# Mutating a minibinder against YybR

The target is YybR, a putative helix-turn-helix transcriptional regulator from Actinomycetes, possibly represented here by a single domain. The site is a mostly helical surface with adjoining loops, where hydrophobic side chains lie among charged ones.

Target sequence: MTRSRALDPNVCGVTAAIAVIDGKWKTALLWLLESGPRRPGELRRLLPGLTEKVLTQALREMETDGLVHREVHDVLPLKTEYSLTGFGRELSEALAPVSDWGHRRLERLTTAPEGRPAS

Starting binder, 82 residues: SKAMESFVRRAFFPLKQRVAPIDPEAAEILDELVEVLKKFPKEEVRKAIHEIRDSFIKAIDEGDIEGQKEDLRKLIEELRRQ

Structure prediction before any mutation:
């Protein structure tokens, strides 16, 4: 319910992008799907603590936001796979420099002298 | 390229987060895989990522992380020859 908001033409593009990957799981799901289609059970095995209910909801929200495509293979037993759309792949690539920046920040935290003022 | 390195790093990050508390050396091997795999064509890298992630989860489930590390070290050595 609270995930979707009316588009505001004055909203910052970064804010809009962040809104579609809110929470811990959507960024991880985006990255897991960059390498190809995966079944929900396979995604859960890589993300401990992610319940089936939470995964299903996150994937549905990502589908609504146009980031993933859900494919149901109509053979028994029924198999569902998720993959990135072209738009989802664009977002994943756009996040790469942000991820790189975050890694550099983490490096600064592990090498910065403790208790010193910024110099 | 930097784009390929970033792609491989992101693809392994969820696995690395799962593995690092259990076996920090295994997490370091994943970092080494990033350096090696980034040199290959993207389609081959995609296949390798799927296989490595799947085999790693199987190794965790079976309690054989030591065997998985040995296999990955051999793979890294082979890929570096190419």
């Amino acid at each position: 319910m609270t995930r979707s908001r009316a588009l505001d033409p004055n909203v910052c593009g970064v804010t809009a992008a962040i809104a579609v990957i809110d929470g811990k799981w959507k960024t991880a799901l985006l990255w897991l799907l960059e390498s190809g289609p995966r079944r929900p059970g396979e995604l859960r095995r890589l993300l401990p603590g992610l319940t089936e209910k939470v995964l299903t909801q996150a994937l549905r929200e990502m589908e609504t936001d146009g980031l993933v495509h859900r494919e149901v293979h109509d053979v028994l037993p029924l198999k569902t796979e998720y993959s990135l759309t072209g738009f989802g792949r664009e977002l994943s690539e756009a996040l790469a420099p942000v991820s790189d920046w975050g890694h550099r920040r983490l490096e600064r935290l592990t090498t910065a002298p403790e208790g010193r003022p910024a110099s | 390229s930097k784009a390929m390195e970033s792609f491989v790093r992101r693809a392994f990050f969820p696995l690395k987060q799962r593995v690092a508390p259990i076996d920090p050396e295994a997490a370091e091997i994943l970092d080494e895989l990033v350096e090696v795999l980034k040199k290959f064509p993207k389609e081959e890298v995609r296949k390798a990522i799927h296989e490595i992630r799947d085999s790693f989860i199987k190794a965790i489930d079976e309690g054989d992380i030591e065997g998985q590390k040995e296999d990955l070290r051999k793979l890294i050595e082979e890929l570096r020859r190419q």

The binder presents helices 1 and 3 to target residues that include W31, L32, E34, R38, R45 and L46. All structures and binding changes here come from computation, not experiment. Each design is built on the current lead and compared with it, and its mutations carry forward only if it takes over.

## S6R, P14M and R53F

On helix 1, S6 grazes target A96 and D100, and P14 rests on target L32. On helix 3, R53 lies against target L32 and L46, hydrogen bonding to S35 and the L32 backbone.

The design ranks worse. It has no reliable bound structure, so contacts cannot explain why.

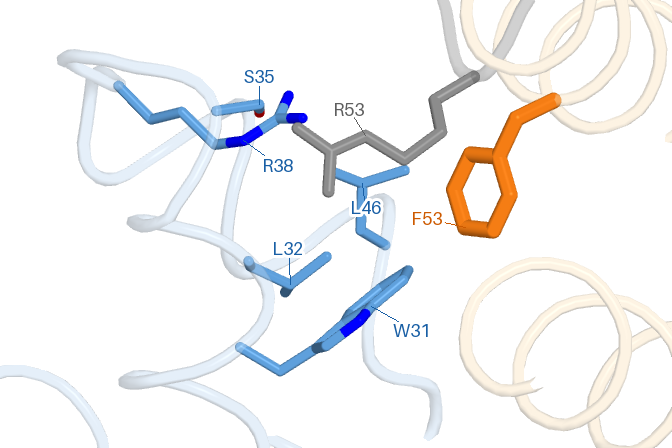
R53F beside target L32, S35 and L46, with the old side chain gray, the new one orange and target residues blue. The close-ups each come from a single predicted structure, whose polar contacts are dashed; a bond that most other predictions lack is treated as absent in the text.

## R9Y and K42A

R9, on helix 1, leans on target H103, while K42, on helix 3, just reaches target E93.

Predicted binding is weaker. The binder's placement is uncertain, and neither mutation can be singled out.

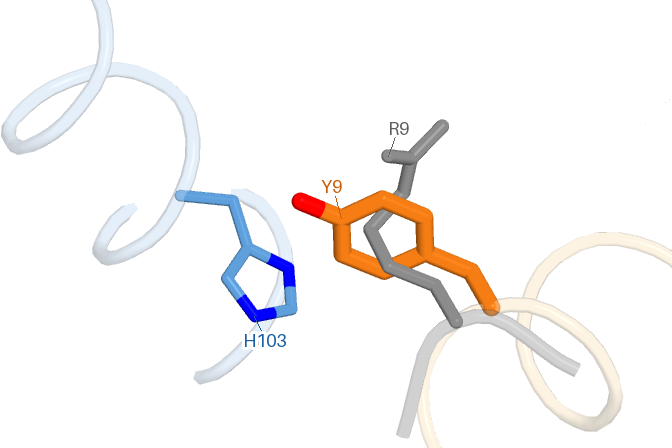
R9Y with target H103.

## A3E, P14M and I52A

Only P14 has a steady partner, target L32. A3 on helix 1 and I52 on helix 3 have none.

Predicted affinity increases, making this the current lead. M14 reaches target A28, W31 and L47, while binder F13 gains target H103 and L106, and binder K42 pairs with target E93. Methionine plausibly fills this hydrophobic patch better and suits a helix better than proline, though its effect is not isolated.

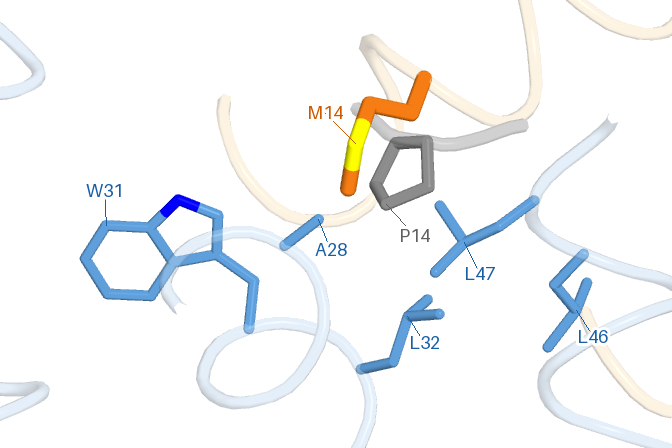
P14M among target A28, W31, L32 and L47.

## F7R, R9K and R53L

On helix 1, F7 touches target E34 and R9 touches target H103. R53 still contacts target L32, S35 and L46.

The design ranks far worse, with no dependable pose. Leucine cannot make arginine's side-chain hydrogen bonds and may cover too little surface to compensate, but the other mutations could matter as much.

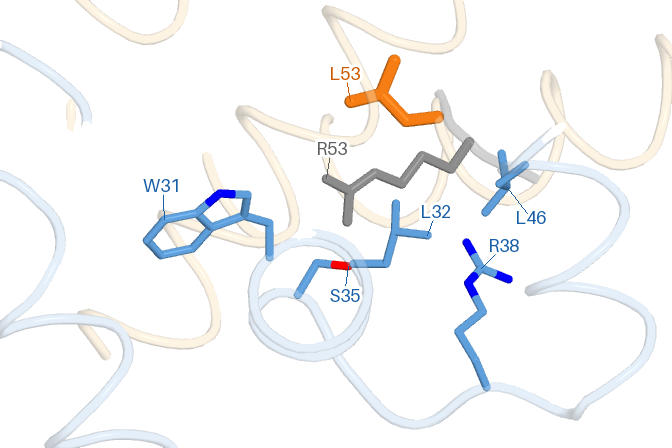
R53L, laid onto the earlier design's pose, near target L32, S35 and L46.

## F13Y and R53F

F13, on helix 1, sits against target H103 and L106. R53 spans target L32 and L46 and hydrogen bonds to L32 and S35.

The pair is predicted to stabilize the complex and is kept. Y13 only skims its partners. F53 retains both leucines without the hydrogen bonds, binder F56 joins it on target L46, and binder H50 shifts its hydrogen bonding from target S35 to the P37 backbone. An aromatic ring probably suits these leucines, although Y13 may contribute.

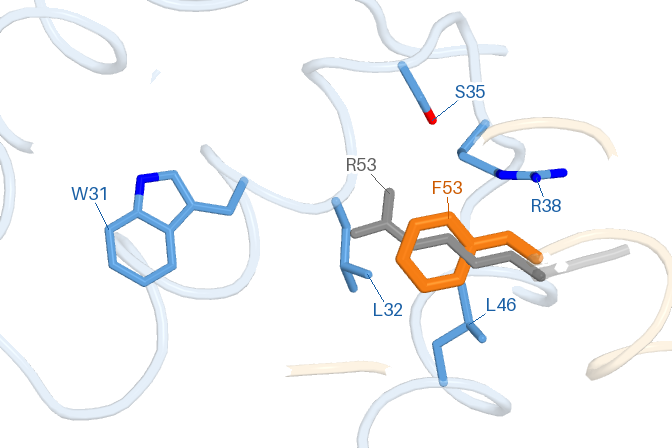
R53F with target W31, L32, S35 and L46.

## F7V and R18F

F7 contacts target E34. Further along helix 1, R18 lies on target P48 and hydrogen bonds to the backbone of R45 and L46.

Predicted affinity decreases. V7 hardly reaches target E34, and F18 keeps only the P48 contact. The lost hydrogen bonds are a likely cost, since a phenyl ring has no donor for backbone carbonyls.

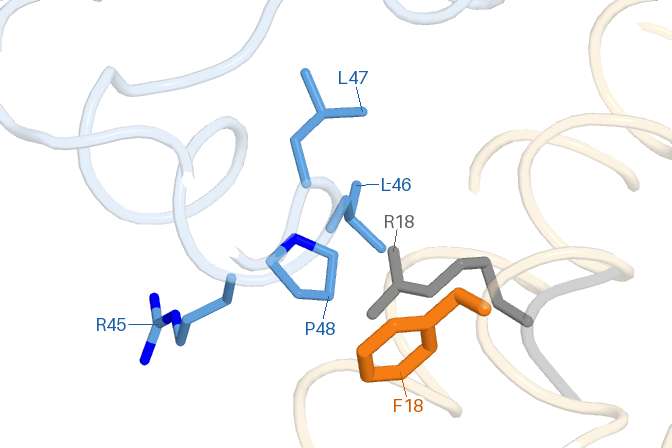
R18F beside target R45, L46 and P48.

## R10I and D54F

R10, on helix 1, lies against target W31 and A96 and forms a salt bridge with E34. D54, on helix 3, pairs with target R38, close to E42.

Predicted binding is much weaker, and no clear pose emerges. Removing a salt bridge from each helix is a plausible cause.

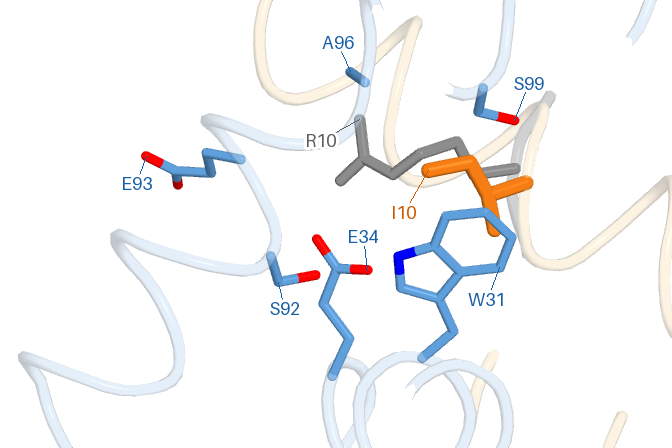
R10I, placed on the earlier design's pose, near target W31, E34 and A96.

## R18L and F53N

R18 holds the target backbone at R45 and L46, while F53 covers target L32 and L46.

These mutations are predicted to diminish binding. L18 touches target L46 and P48 without hydrogen bonding, N53 loses target L32, and binder F56 leaves L46. Both the polar anchor and the hydrophobic cluster appear to suffer.

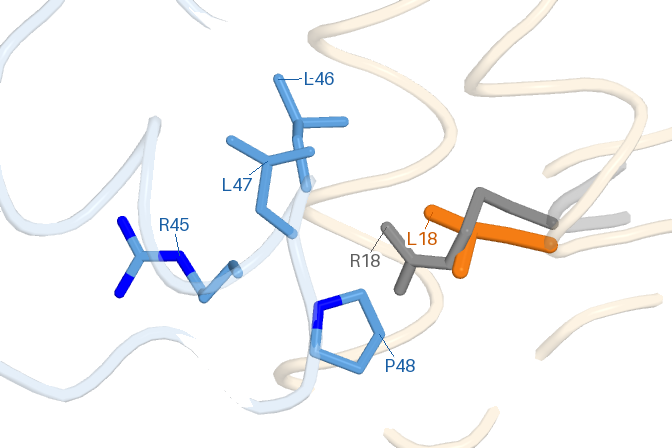
R18L alongside target R45, L46 and P48.

## R18M and R46Y

R18 bonds to the target backbone beside P48. Binder R46, on helix 3, bonds to the backbone of target E34 and touches S35, near the like-charged R89.

This design ranks worse. Y46 hydrogen bonds to target R89, but M18 merely rests on target L46. Any relief of charge repulsion seems insufficient to offset the lost backbone bonds.

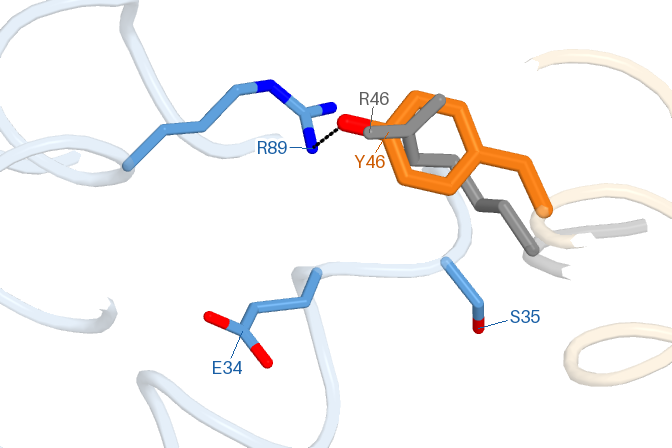
R46Y with target E34, S35 and R89.

## R10N and I57T

R10 engages target W31, E34 and A96. I57, on helix 3, nestles against target E42, R45 and L46.

Predicted affinity decreases sharply, leaving no trustworthy pose. Both replacements are smaller and polar, so they probably sacrifice packing along with R10's salt bridge.

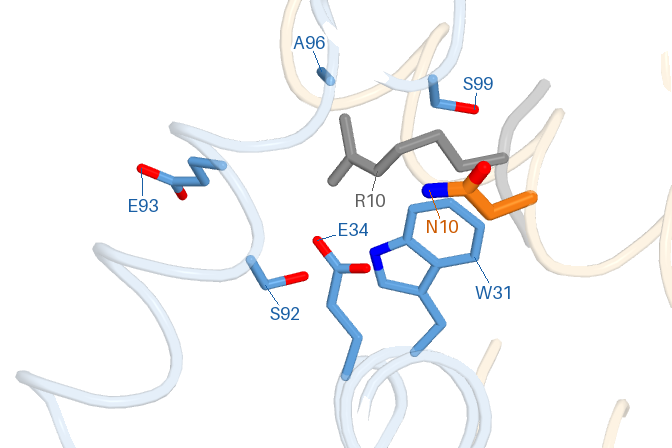
R10N, overlaid on the earlier design's pose, near target W31, E34 and A96.

## R18K, R46K and H50R

R18 bonds to the target backbone at R45 and L46, and binder R46 does so at E34. H50, on helix 3, fits against target S35, G36 and R38, with hydrogen bonds to P37 and R38.

The combination is predicted to destabilize the complex. K18 keeps the bond to target L46 but loses R45, and K46 makes only glancing contact. R50 still bonds to target P37 but brings positive charge near R38. Any of these could contribute.

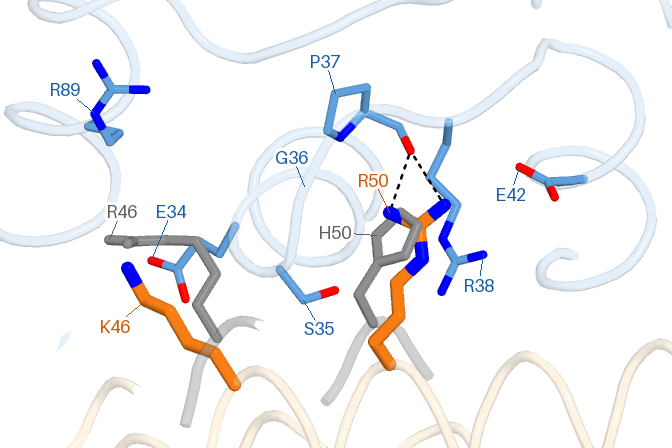
H50R and R46K near target E34, S35, P37 and R38.

## S6R and A11Q

Both positions lie on helix 1. S6 brushes target A96 and D100, and A11 has no steady partner.

Predicted binding is stronger, and this becomes the current lead. R6 forms a salt bridge with target D100 and lies on A96 and P97. Q11 hydrogen bonds to target E34 and the W31 backbone. Longer side chains apparently reach polar groups that the short ones could not.

The current lead now carries all three mutations of the first design, which ranked worse, so a combination's result need not apply to its parts in another background.

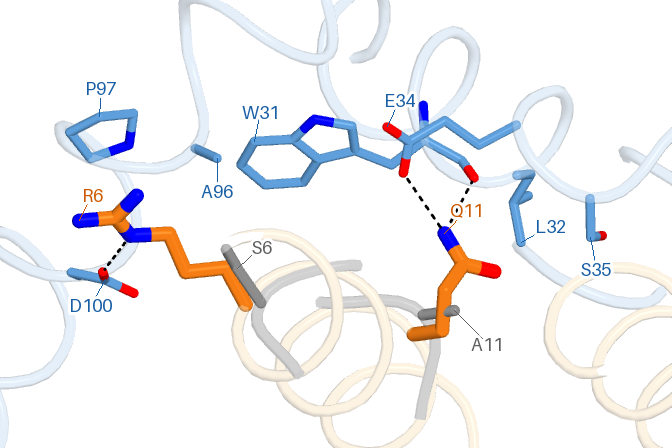
S6R and A11Q with target W31, E34, A96 and D100.

## Q11V, R18K and F56M

Q11 bonds to target W31 and E34, and R18 to target R45 and L46. F56, on helix 3, presses against that same leucine.

The design ranks far worse and cannot be placed reliably. Valine cannot reproduce glutamine's hydrogen bonds, and the other mutations may loosen the hold around target L46.

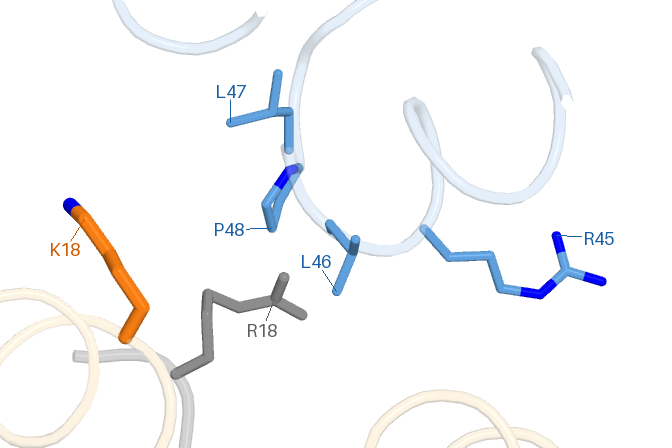
R18K, laid onto the earlier design's pose, beside target R45, L46 and P48.

## I49S and I60L

On helix 3, I49 rests on target S35, while I60 scarcely reaches target R45.

The pair is predicted to boost binding and enters the current lead. Both new side chains only graze the target, so their contacts do not explain the gain. Elsewhere, binder R10 replaces R9 in pairing with target D100, binder R46 pairs with target E93, and binder F7 leaves target E34. A small repositioning may be responsible.

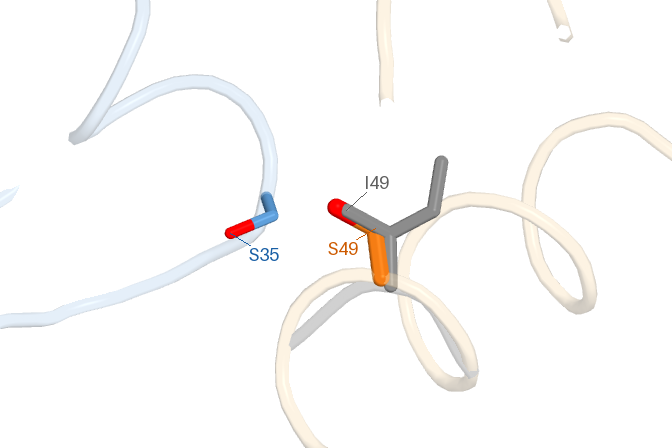
I49S next to target S35.

## Q11E and D61E

Q11 hydrogen bonds to target E34. D61, on helix 3, lies against target R45 in a salt bridge.

Predicted binding is far weaker, with no convincing pose. E11 would put negative charge beside target E34, which probably repels it, and the longer E61 may fit R45 less well.

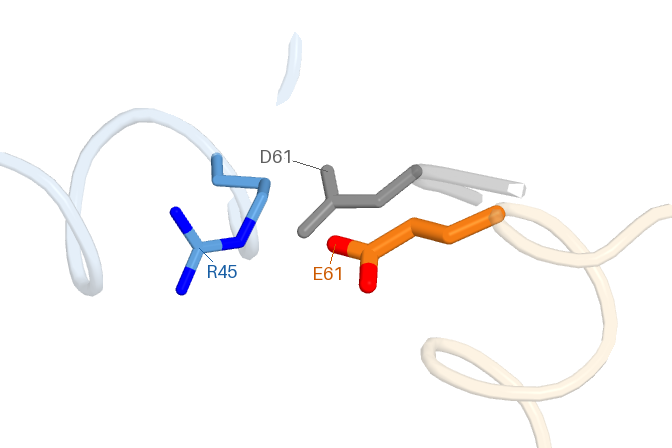
D61E with target R45.

## R10F, F53M and L60G

R10 contacts target W31 and A96 and pairs with D100. F53 covers target L32 and L46, and L60 skims target R45.

Predicted affinity decreases. F10 touches target A96 and S99 but loses W31 and the salt bridge, a likely cost. M53 keeps both leucines, while G60 has no steady contact and may weaken its helix.

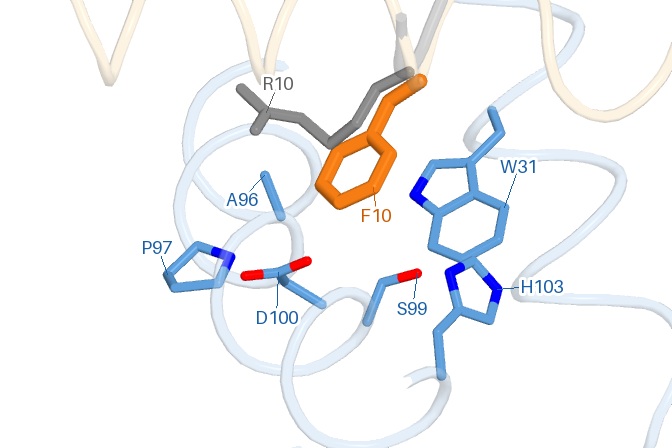
R10F among target W31, A96, S99 and D100.

## The best design and what the predictions favor

The best design comes from the I49S and I60L step, and also carries A3E, S6R, A11Q, F13Y, P14M, I52A and R53F. It ranks far better than the start, with a confidently predicted interface.

Final sequence: SKEMERFVRRQFYMLKQRVAPIDPEAAEILDELVEVLKKFPKEEVRKASHEAFDSFIKALDEGDIEGQKEDLRKLIEELRRQ

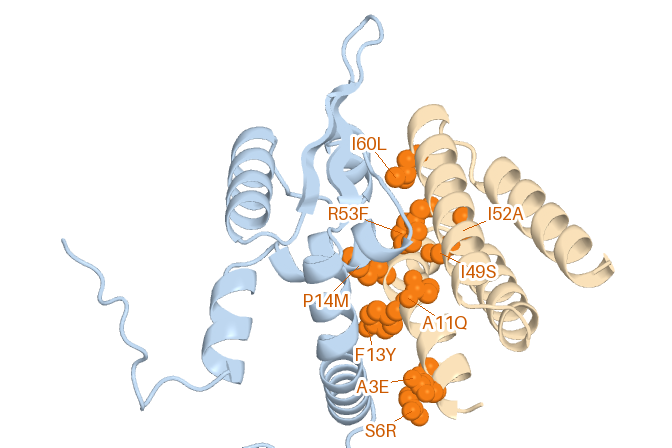
The final complex, with the target pale blue, the binder pale orange and side chains that differ from the start as orange spheres.

Because mutations always came in groups, preferences at single positions are inferences. The predictions favor a hydrophobic center: methionine at binder position 14 against target A28 and L32, phenylalanine at 53 across L32 and L46, and binder F56 and I57 on L46.

Around it, they favor matched polar partners. Binder R6 and R10 face target D100, binder R46 faces target E93, and binder D54 and D61 face target R38 and R45. Neutral glutamine at 11 suits target E34, histidine at 50 fits the target loop around P37, and arginine at 18 holds the target backbone at R45 and L46.

The predictions argue against replacing binder R10 or R18, since every design that does so ranks worse, even with lysine at 18. More tentatively, they disfavor an acid at 11, a positive charge at 50 and small polar side chains at 53 or 57.